Researcher: The target is prefoldin subunit 5 from Triparma.

Target sequence: MGDMDLGTLSLEQLSQFKQQEENKLQTITSNYQQLKSAQARFISSRDTLSSYNPNFEGSSIMVPLTQSLYVPGLARDVKQVTVELGTGFYATKTVPEAVKFLQRKIDLVGKNADGLLQVVSMTRKNIEAIMMTMQGKMDEIREKRGAMMGSAN

Starting binder: SDEKDKLFDELAEMADPEAREMIRELQRLVKSGASQEEIQKAMSKLVEFFIENDELPFEIQLKLINLM

Folding the sequences together gives this model.
């Protein structure tokens, strides 16, 4: 099934096969970008939560008034966070639970995106092979036309 | 073709009911000769569902791509 010899295909068949591989590549690339976009959002959320410090409760923090001038402020107690699940639904979790939840998401999405990236590479190589085969066939046709024109009076 | 329909049926049976409905929509679009844009939108919805539900079976994604 994977032992097709491109050299046995006509230019028309090669063109159709190339189009199929290009459509596949477009879909794979779109899915990859969607996965990486989701992963970036999960990473950003995890990093924000990881910077949360529960010991900030009642602590003074410096709030900018101008580019050069800061004043003290107070942080409020935040023990739980609401996590958006990406469909408009939310879940209340402790900060450690939310970080663990997001880490699972990051790992899952990353693993699947890596798998798609391998398929992207293979699909591009297939397209290149098809294009090289098509070029060879066109060169052969051009040589035949050149020989015929040279012998035609 | 009947071979593509068999593969779509197999994938739909492996999926959760909501994902199954999305796979059937994708199948309908492919069979009707819908535009690549419409097919990609349907695929994008299915991928988003898998991301949101902690299920992203790589094998199903690959098989669906090969059916398009």
């Amino acid at each position: 099934m994977g032992d097709m010899d491109l050299g046995t295909l006509s230019l028309e068949q090669l063109s159709q096969f190339k189009q199929q591989e290009e459509n596949k590549l477009q879909t794979i690339t779109s899915n990859y970008q969607q996965l990486k976009s989701a992963q970036a959002r999960f990473i950003s959320s995890r990093d924000t939560l990881s910077s949360y410090n529960p010991n900030f409760e009642g602590s003074s923090i410096m709030v900018p008034l101008t580019q050069s001038l800061y004043v003290p402020g107070l942080a409020r107690d935040v023990k739980q966070v609401t996590v958006e699940l990406g469909t408009g639904f939310y879940a209340t979790k402790t900060v450690p639970e939310a970080v663990k939840f997001l880490q699972r998401k990051i790992d899952l999405v990353g693993k699947n995106a890596d798998g798609l990236l391998q398929v992207v590479s293979m699909t591009r190589k297939n397209i290149e092979a098809i294009m090289m085969t098509m070029q060879g066939k066109m060169d052969e046709i051009r040589e035949k036309r050149g020989a015929m024109m040279g012998s035609a009076n | 073709s009947d071979e593509k329909d068999k593969l779509f049926d197999e994938l739909a049976e492996m999926a959760d009911p909501e994902a199954r409905e999305m796979i059937r929509e994708l199948q309908r679009l492919v069979k009707s000769g819908a535009s690549q844009e419409e097919i990609q939108k349907a695929m994008s919805k299915l991928v988003e569902f898998f991301i949101e539900n902690d299920e992203l079976p790589f094998e199903i994604q690959l098989k669906l791509i090969n059916l398009m």

Modeller: Every structure and effect described here is a prediction, and none rests on a binding measurement.

Researcher: What does Leu56Arg do to the binder?

Modeller: It is expected to reduce affinity. Leu56, in a binder loop, rests against the target's Leu35, Leu108 and Asn112, with a backbone hydrogen bond to Asn112. Arginine finds no lasting contact, perhaps because its charge suits this largely nonpolar patch poorly.

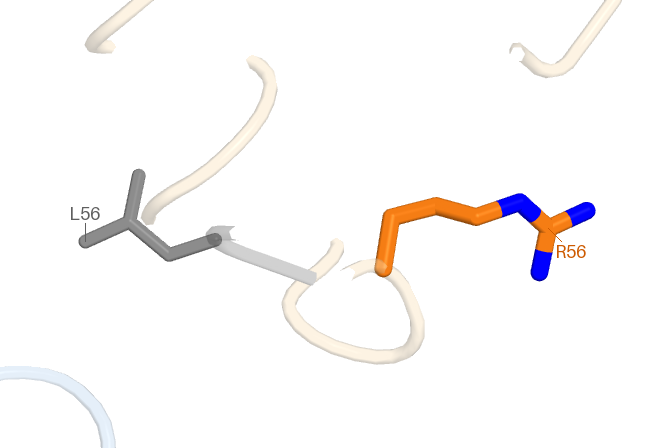
Leu56Arg with the old binder laid onto the new pose, old side chain gray and new orange; target residues, blue elsewhere, are too distant to draw. These views use one predicted model apiece and draw its polar contacts as dashes; the discussion ignores those that don't recur across predictions.

Researcher: And Gln36His, in helix 3?

Modeller: This mutant is predicted to bind far more weakly. Both side chains touch the target's Asn23, but glutamine hydrogen-bonds to Thr27, whereas histidine bonds to Gln26. The stiffer ring may be unable to reproduce glutamine's geometry.

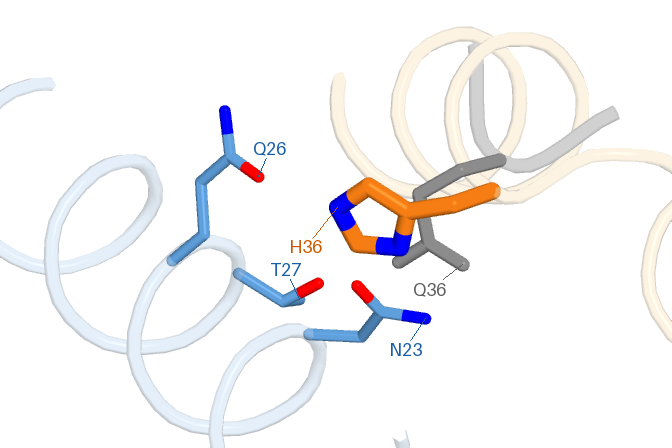
Gln36His with the target's Asn23, Gln26 and Thr27.

Researcher: How about Leu62Asn, in helix 4?

Modeller: Weaker binding is predicted. Leucine lies against the target's Val119, which the polar asparagine only grazes, so a hydrophobic contact probably matters here. The binder's Leu56 also loses touch with the target's Leu35.

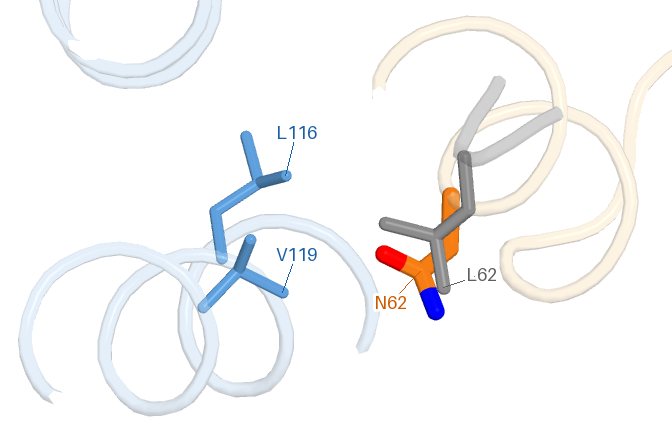
Leu62Asn with the target's Leu116 and Val119.

Researcher: What about Glu48Met, in helix 3?

Modeller: It is expected to reduce affinity. Glutamate hydrogen-bonds to the target's Gln34, while methionine merely leans on it, which suggests a polar partner is preferred. The binder's Ile51 also loses the target's Leu35 and Ala38, and Gln36 loses Asn23.

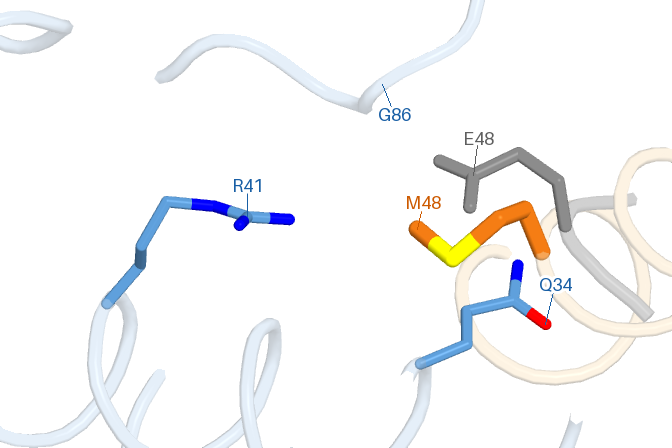
Glu48Met with the target's Gln34, Arg41 and Gly86.

Researcher: Suppose helix 3 takes Gln36Asn/Gln40Leu/Glu52Val.

Modeller: The mutant is predicted to bind more weakly. The shorter Asn36 trades its hydrogen bond with the target's Thr27 for one with Gln26, as histidine does. Leu40 keeps Gln26 and adds Thr27, and Val52 retains the backbone bond to Lys105. The binder's Leu56 also loses some packing. Position 36 is a plausible cause, but is not isolated.

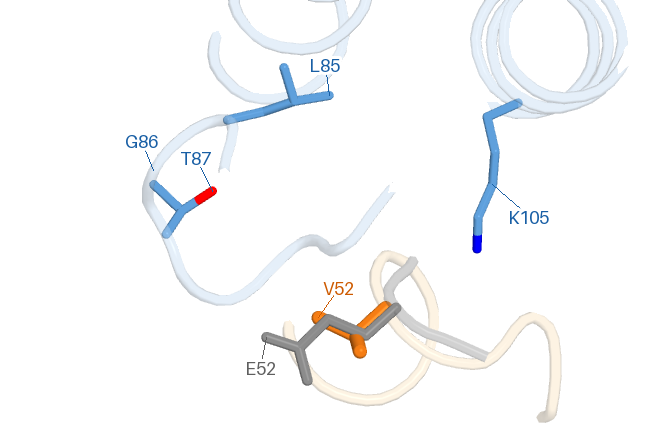
Glu52Val with the target's Leu85, Gly86, Thr87 and Lys105.

Researcher: And Gln40Tyr/Val47Asn/Leu56Gln?

Modeller: Affinity is expected to fall sharply. Position 40 moves from the target's Gln26 to a hydrogen bond with Ser30. Position 47, in helix 3, swaps packing against Gln34 for a bond to Asn31, and Gln56 keeps only Leu108. The binder's Gln36 also loses its bond to the target's Thr27. The new polar contacts apparently cannot offset the losses.

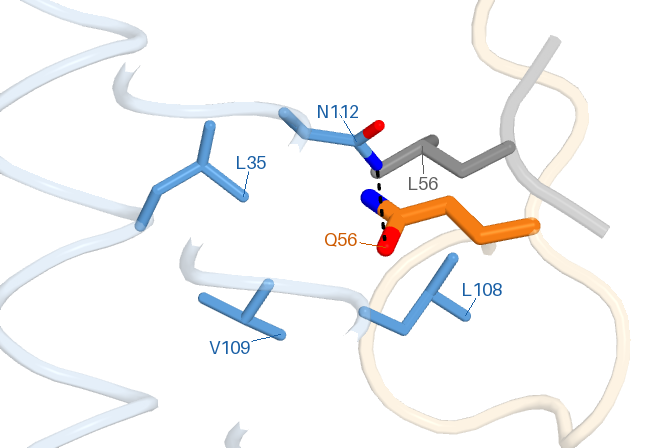
Leu56Gln with the target's Leu35, Leu108, Val109 and Asn112.

Researcher: What happens with Ser44His/Glu55Arg/Phe58Tyr?

Modeller: Much weaker binding is predicted, with no reliable placement of the binder. In the template, Ser44 of helix 3 hydrogen-bonds to the target's Gln34, the loop's Glu55 skims Leu108, and Phe58 of helix 4 covers Gly115 and Leu116. A bulky histidine, reversed charge or added hydroxyl could each interfere.

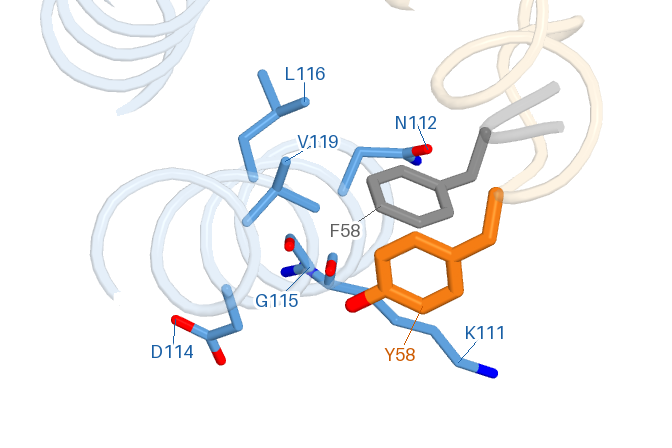
Phe58Tyr laid onto the template's pose, with the target's Asn112, Gly115, Leu116 and Val119.

Researcher: Glu52Ala on its own?

Modeller: Predicted affinity is essentially unchanged, and the template stays. Alanine keeps the backbone bond to the target's Lys105 and touches Gly86, so the glutamate side chain seems dispensable. The binder's Gln61 gains a bond to the target's Asn112 as Leu56 loses its own, and Ile51 loses Ala38.

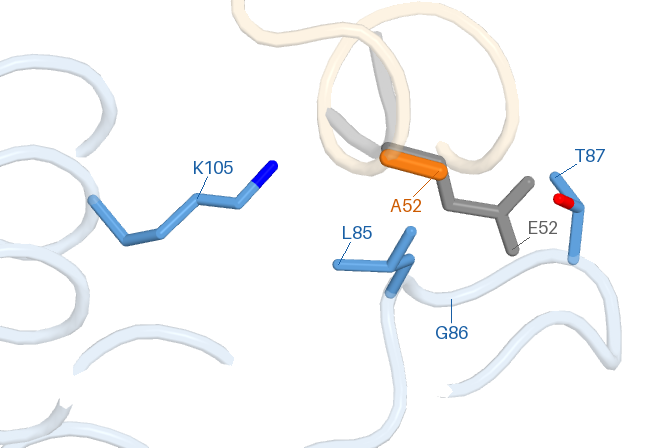
Glu52Ala with the target's Leu85, Gly86, Thr87 and Lys105.

Researcher: How does Met43Leu fare, in helix 3?

Modeller: It is expected to reduce affinity. Methionine reaches the target's Asn31, while the shorter, branched leucine only brushes Asn31 and Thr27. The binder's Ile65 and Met68 also lose the target's Lys24 and Thr27, respectively. Reach may matter more here than hydrophobicity alone.

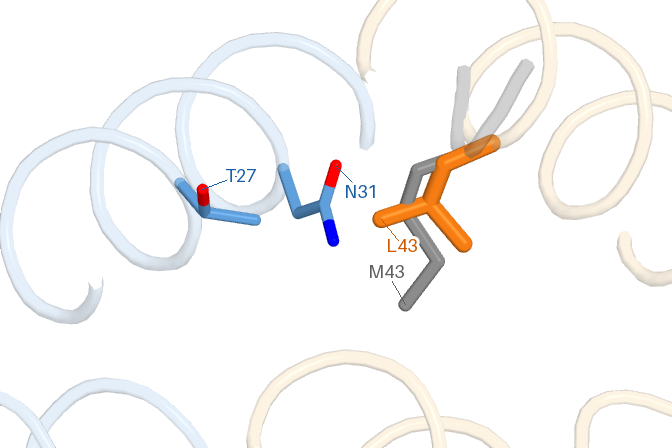
Met43Leu with the target's Thr27 and Asn31.

Researcher: And Gln36Leu?

Modeller: This mutant is predicted to bind more weakly. Leucine touches the target's Asn23 and Gln26, but its side chain cannot hydrogen-bond. Histidine, asparagine and leucine all give up the bond to Thr27, which points to its value.

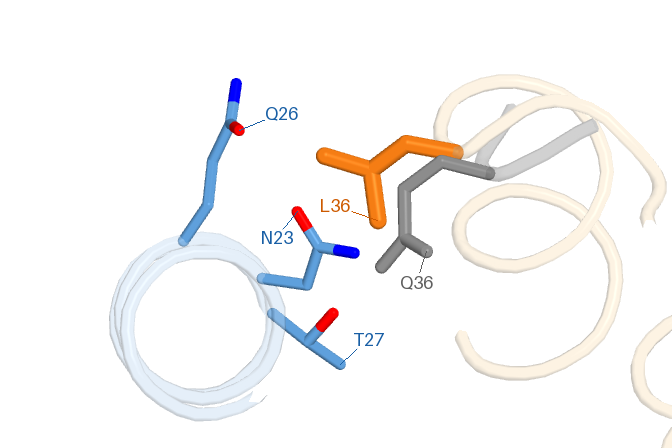
Gln36Leu with the target's Asn23, Gln26 and Thr27.

Researcher: What of Gln40Ile/Ile51Gly/Gln61Met?

Modeller: A large reduction in affinity is expected, and the binding arrangement becomes uncertain. The template's Gln40 touches the target's Gln26, and Gln61 in helix 4 makes only glancing contacts. Ile51 in helix 3 nestles against the target's Leu35, Ala38 and Phe42. Glycine removes that packing and favors helices poorly, making it a suspect, though not a proven one.

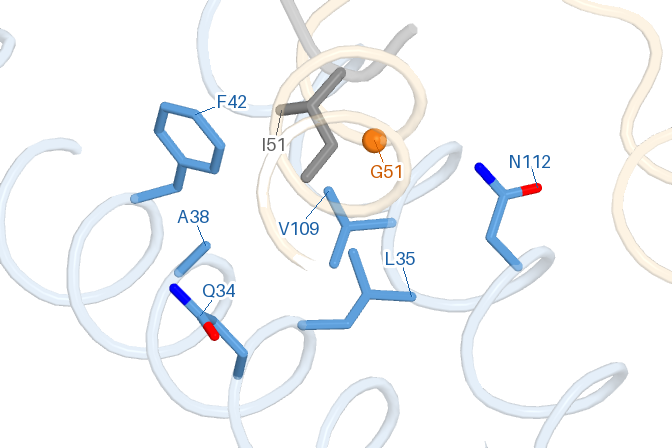
Ile51Gly with the target's Leu35, Ala38 and Phe42.

Researcher: And Asp54Glu/Leu56Met/Phe58Val?

Modeller: The mutant is predicted to bind far more weakly, without a dependable pose. The template's Asp54, in the loop, forms salt bridges with the target's Arg104 and Lys105. Glutamate keeps the charge but reaches farther, methionine reshapes the contact with Leu108, and valine removes the ring over Gly115. Their effects cannot be separated.

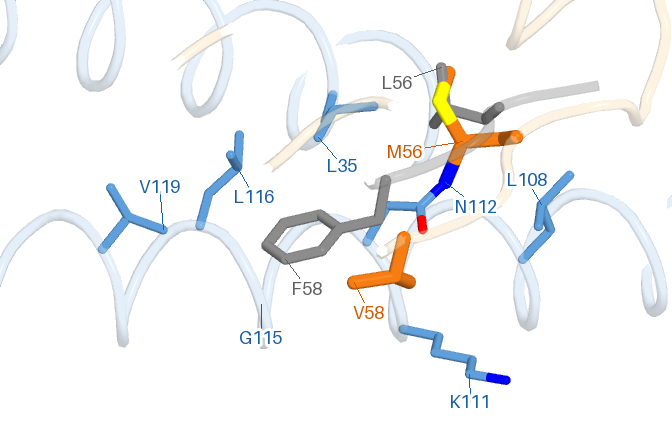
Leu56Met and Phe58Val with the target's Leu35, Leu108, Asn112, Gly115 and Leu116.

Researcher: What does Gln61Lys do?

Modeller: It is expected to reduce affinity greatly, leaving the binder's position unresolved. Glutamine only skirts the target's Asn31, Leu35, Asn112 and Leu116, so lost contacts hardly explain this. Possibly a positive charge is costly in that uncharged setting.

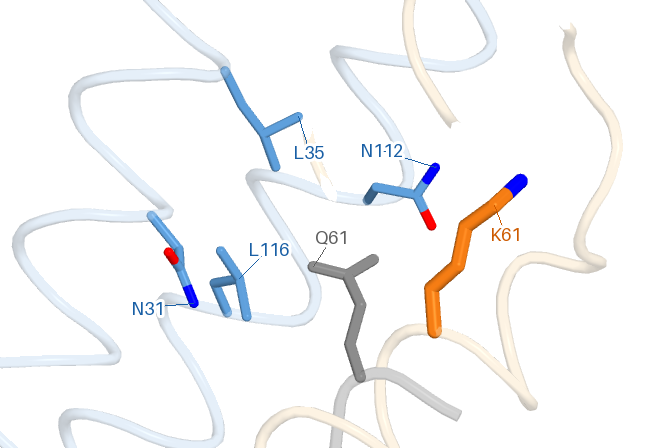
Gln61Lys with the target's Asn31, Leu35, Asn112 and Leu116.

Researcher: How about Met68Gln, at the binder's C-terminus?

Modeller: It is expected to enhance affinity, and the mutant becomes the template. Methionine simply rests on the target's Thr27, whereas glutamine hydrogen-bonds to it and to the backbone of Asn23, probably anchoring the tail. The binder's Met43 gains the target's Thr27, and Val47 gains Asn31 and Leu35. Leu56 loses Leu35 and Asn112, so those contacts appear not to be essential.

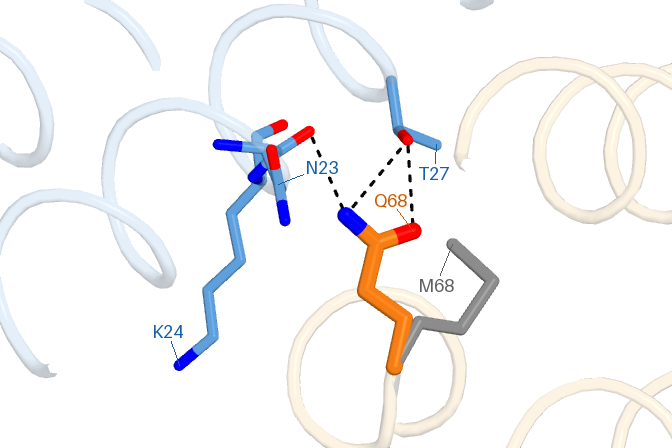
Met68Gln with the target's Asn23, Lys24 and Thr27.

Researcher: On that template, what about Gln40Met/Glu48Gln/Asn53Ser?

Modeller: The mutant is predicted to bind more tightly, and these helix 3 mutations join the template. Met40 extends its contact from the target's Gln26 to Thr27. Gln48 preserves the hydrogen bond to Gln34, suggesting that it needs no charge. Ser53, like asparagine, only grazes Lys105. The binder's Glu52 also gains the target's Thr87. No single mutation can be credited.

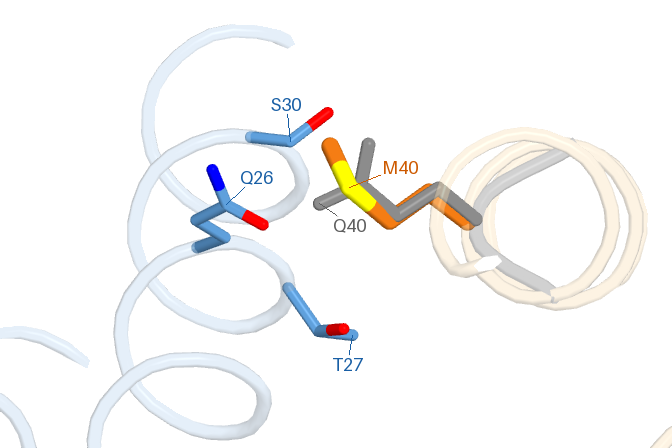
Gln40Met with the target's Gln26, Thr27 and Ser30.

Researcher: And Asp54Pro/Leu56Phe/Phe58Leu?

Modeller: Far weaker binding is predicted. Pro54 replaces a salt bridge to the target's Lys105 with a backbone bond to Arg104. Leu58 holds Asn112 but loses Gly115 and Leu116. Phe56 reaches Leu35, Leu108 and Asn112, where leucine now has no stable contact, yet the binder's Phe50 loses Leu35 and Asn112. The two rings may compete for one patch.

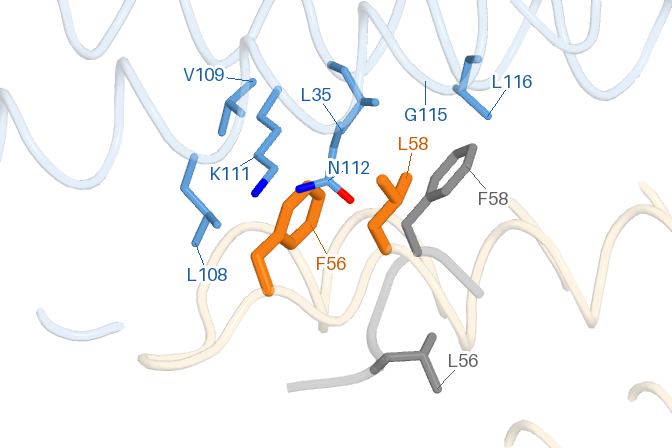
Leu56Phe and Phe58Leu with the target's Leu35, Leu108, Asn112, Gly115 and Leu116.

Researcher: What about Met40Arg/Phe58Tyr/Ile65Val?

Modeller: This is expected to reduce affinity substantially. Arg40 keeps methionine's contacts and adds a hydrogen bond to the target's Gln26. Val65, in helix 4, still touches Lys24 and Ile28. Tyr58 leaves Gly115 and Leu116 and bonds to Lys111. The binder's Gln36 loses its bonds to the target's Asn23 and Thr27, and Leu62 shifts from Val119 to Leu116. These displacements may outweigh the new bonds.

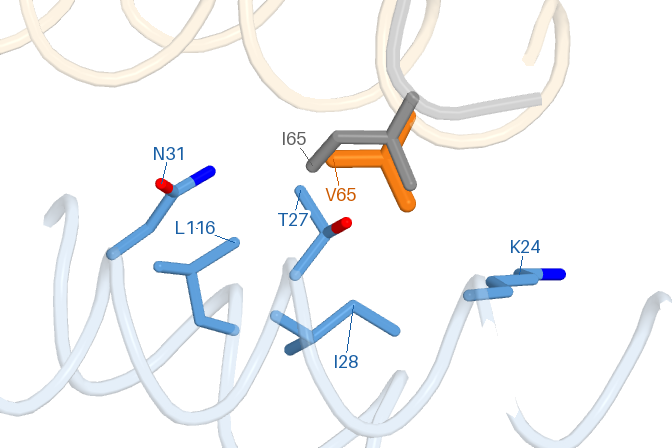
Ile65Val with the target's Lys24, Thr27 and Ile28.

Researcher: And Ile51Gln/Glu52His/Phe58Asn?

Modeller: The mutant is predicted to bind much more weakly, and no trustworthy pose emerges. Polar side chains replace Ile51, beside the target's Leu35, Ala38 and Phe42, and Phe58, over Gly115 and Leu116. Losing this hydrophobic packing is a likely cause, though changing Glu52 beside the target's Thr87 may contribute.

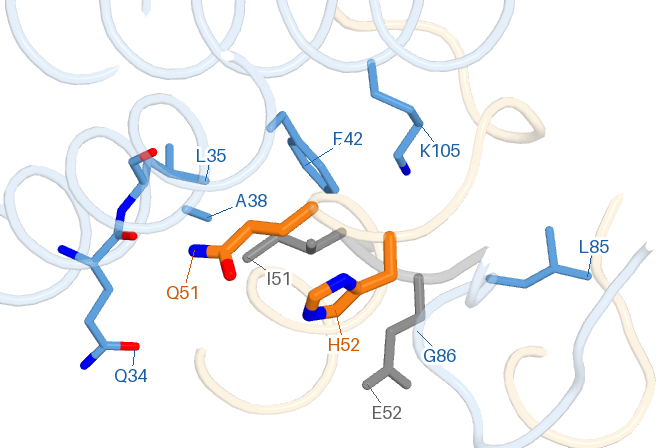
Ile51Gln and Glu52His with the target's Leu35, Ala38, Phe42, Gly86 and Lys105.

Researcher: Which design comes out best overall?

Modeller: The one carrying Gln40Met/Glu48Gln/Asn53Ser/Met68Gln, which has a confidently modelled interface and is predicted to bind more tightly than the starting binder.

Final binder: SDEKDKLFDELAEMADPEAREMIRELQRLVKSGASQEEIMKAMSKLVQFFIESDELPFEIQLKLINLQ

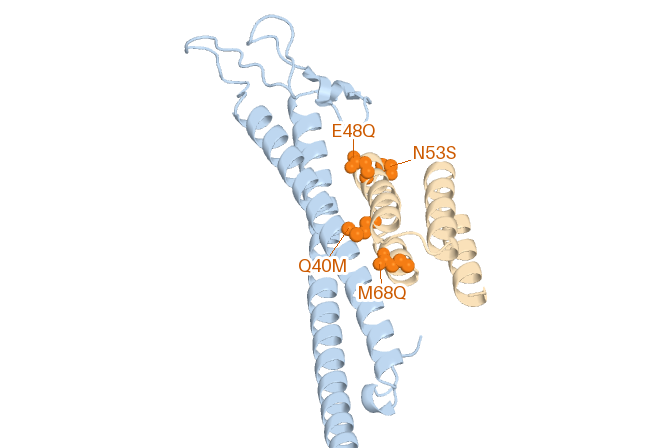
The final complex, target pale blue and binder pale orange, with side chains that differ from the start as orange spheres.

Researcher: What does this target want from a binder?

Modeller: The predictions favor hydrophobic packing flanked by well-placed hydrogen bonds. The binder's Val47, Phe50 and Ile51 gather around the target's Leu35, Phe58 covers Gly115 and Leu116, Leu62 meets Val119, and Ile65 meets Ile28. Glutamines at binder positions 36 and 68 bond to the target's Asn23 and Thr27, with flexible methionines at 40 and 43 alongside. The binder's Ser44 and Gln48 bond to the target's Gln34, and Asp54 pairs with Lys105. Position 52 tolerates alanine.

The predictions disfavor giving up the bond from binder position 36 to the target's Thr27, leucine at 43, methionine at 48, positive charge at 56 or 61, and a small polar residue at 62. Replacing Ile51 or Phe58 also looks risky, although that evidence comes only from combined mutations.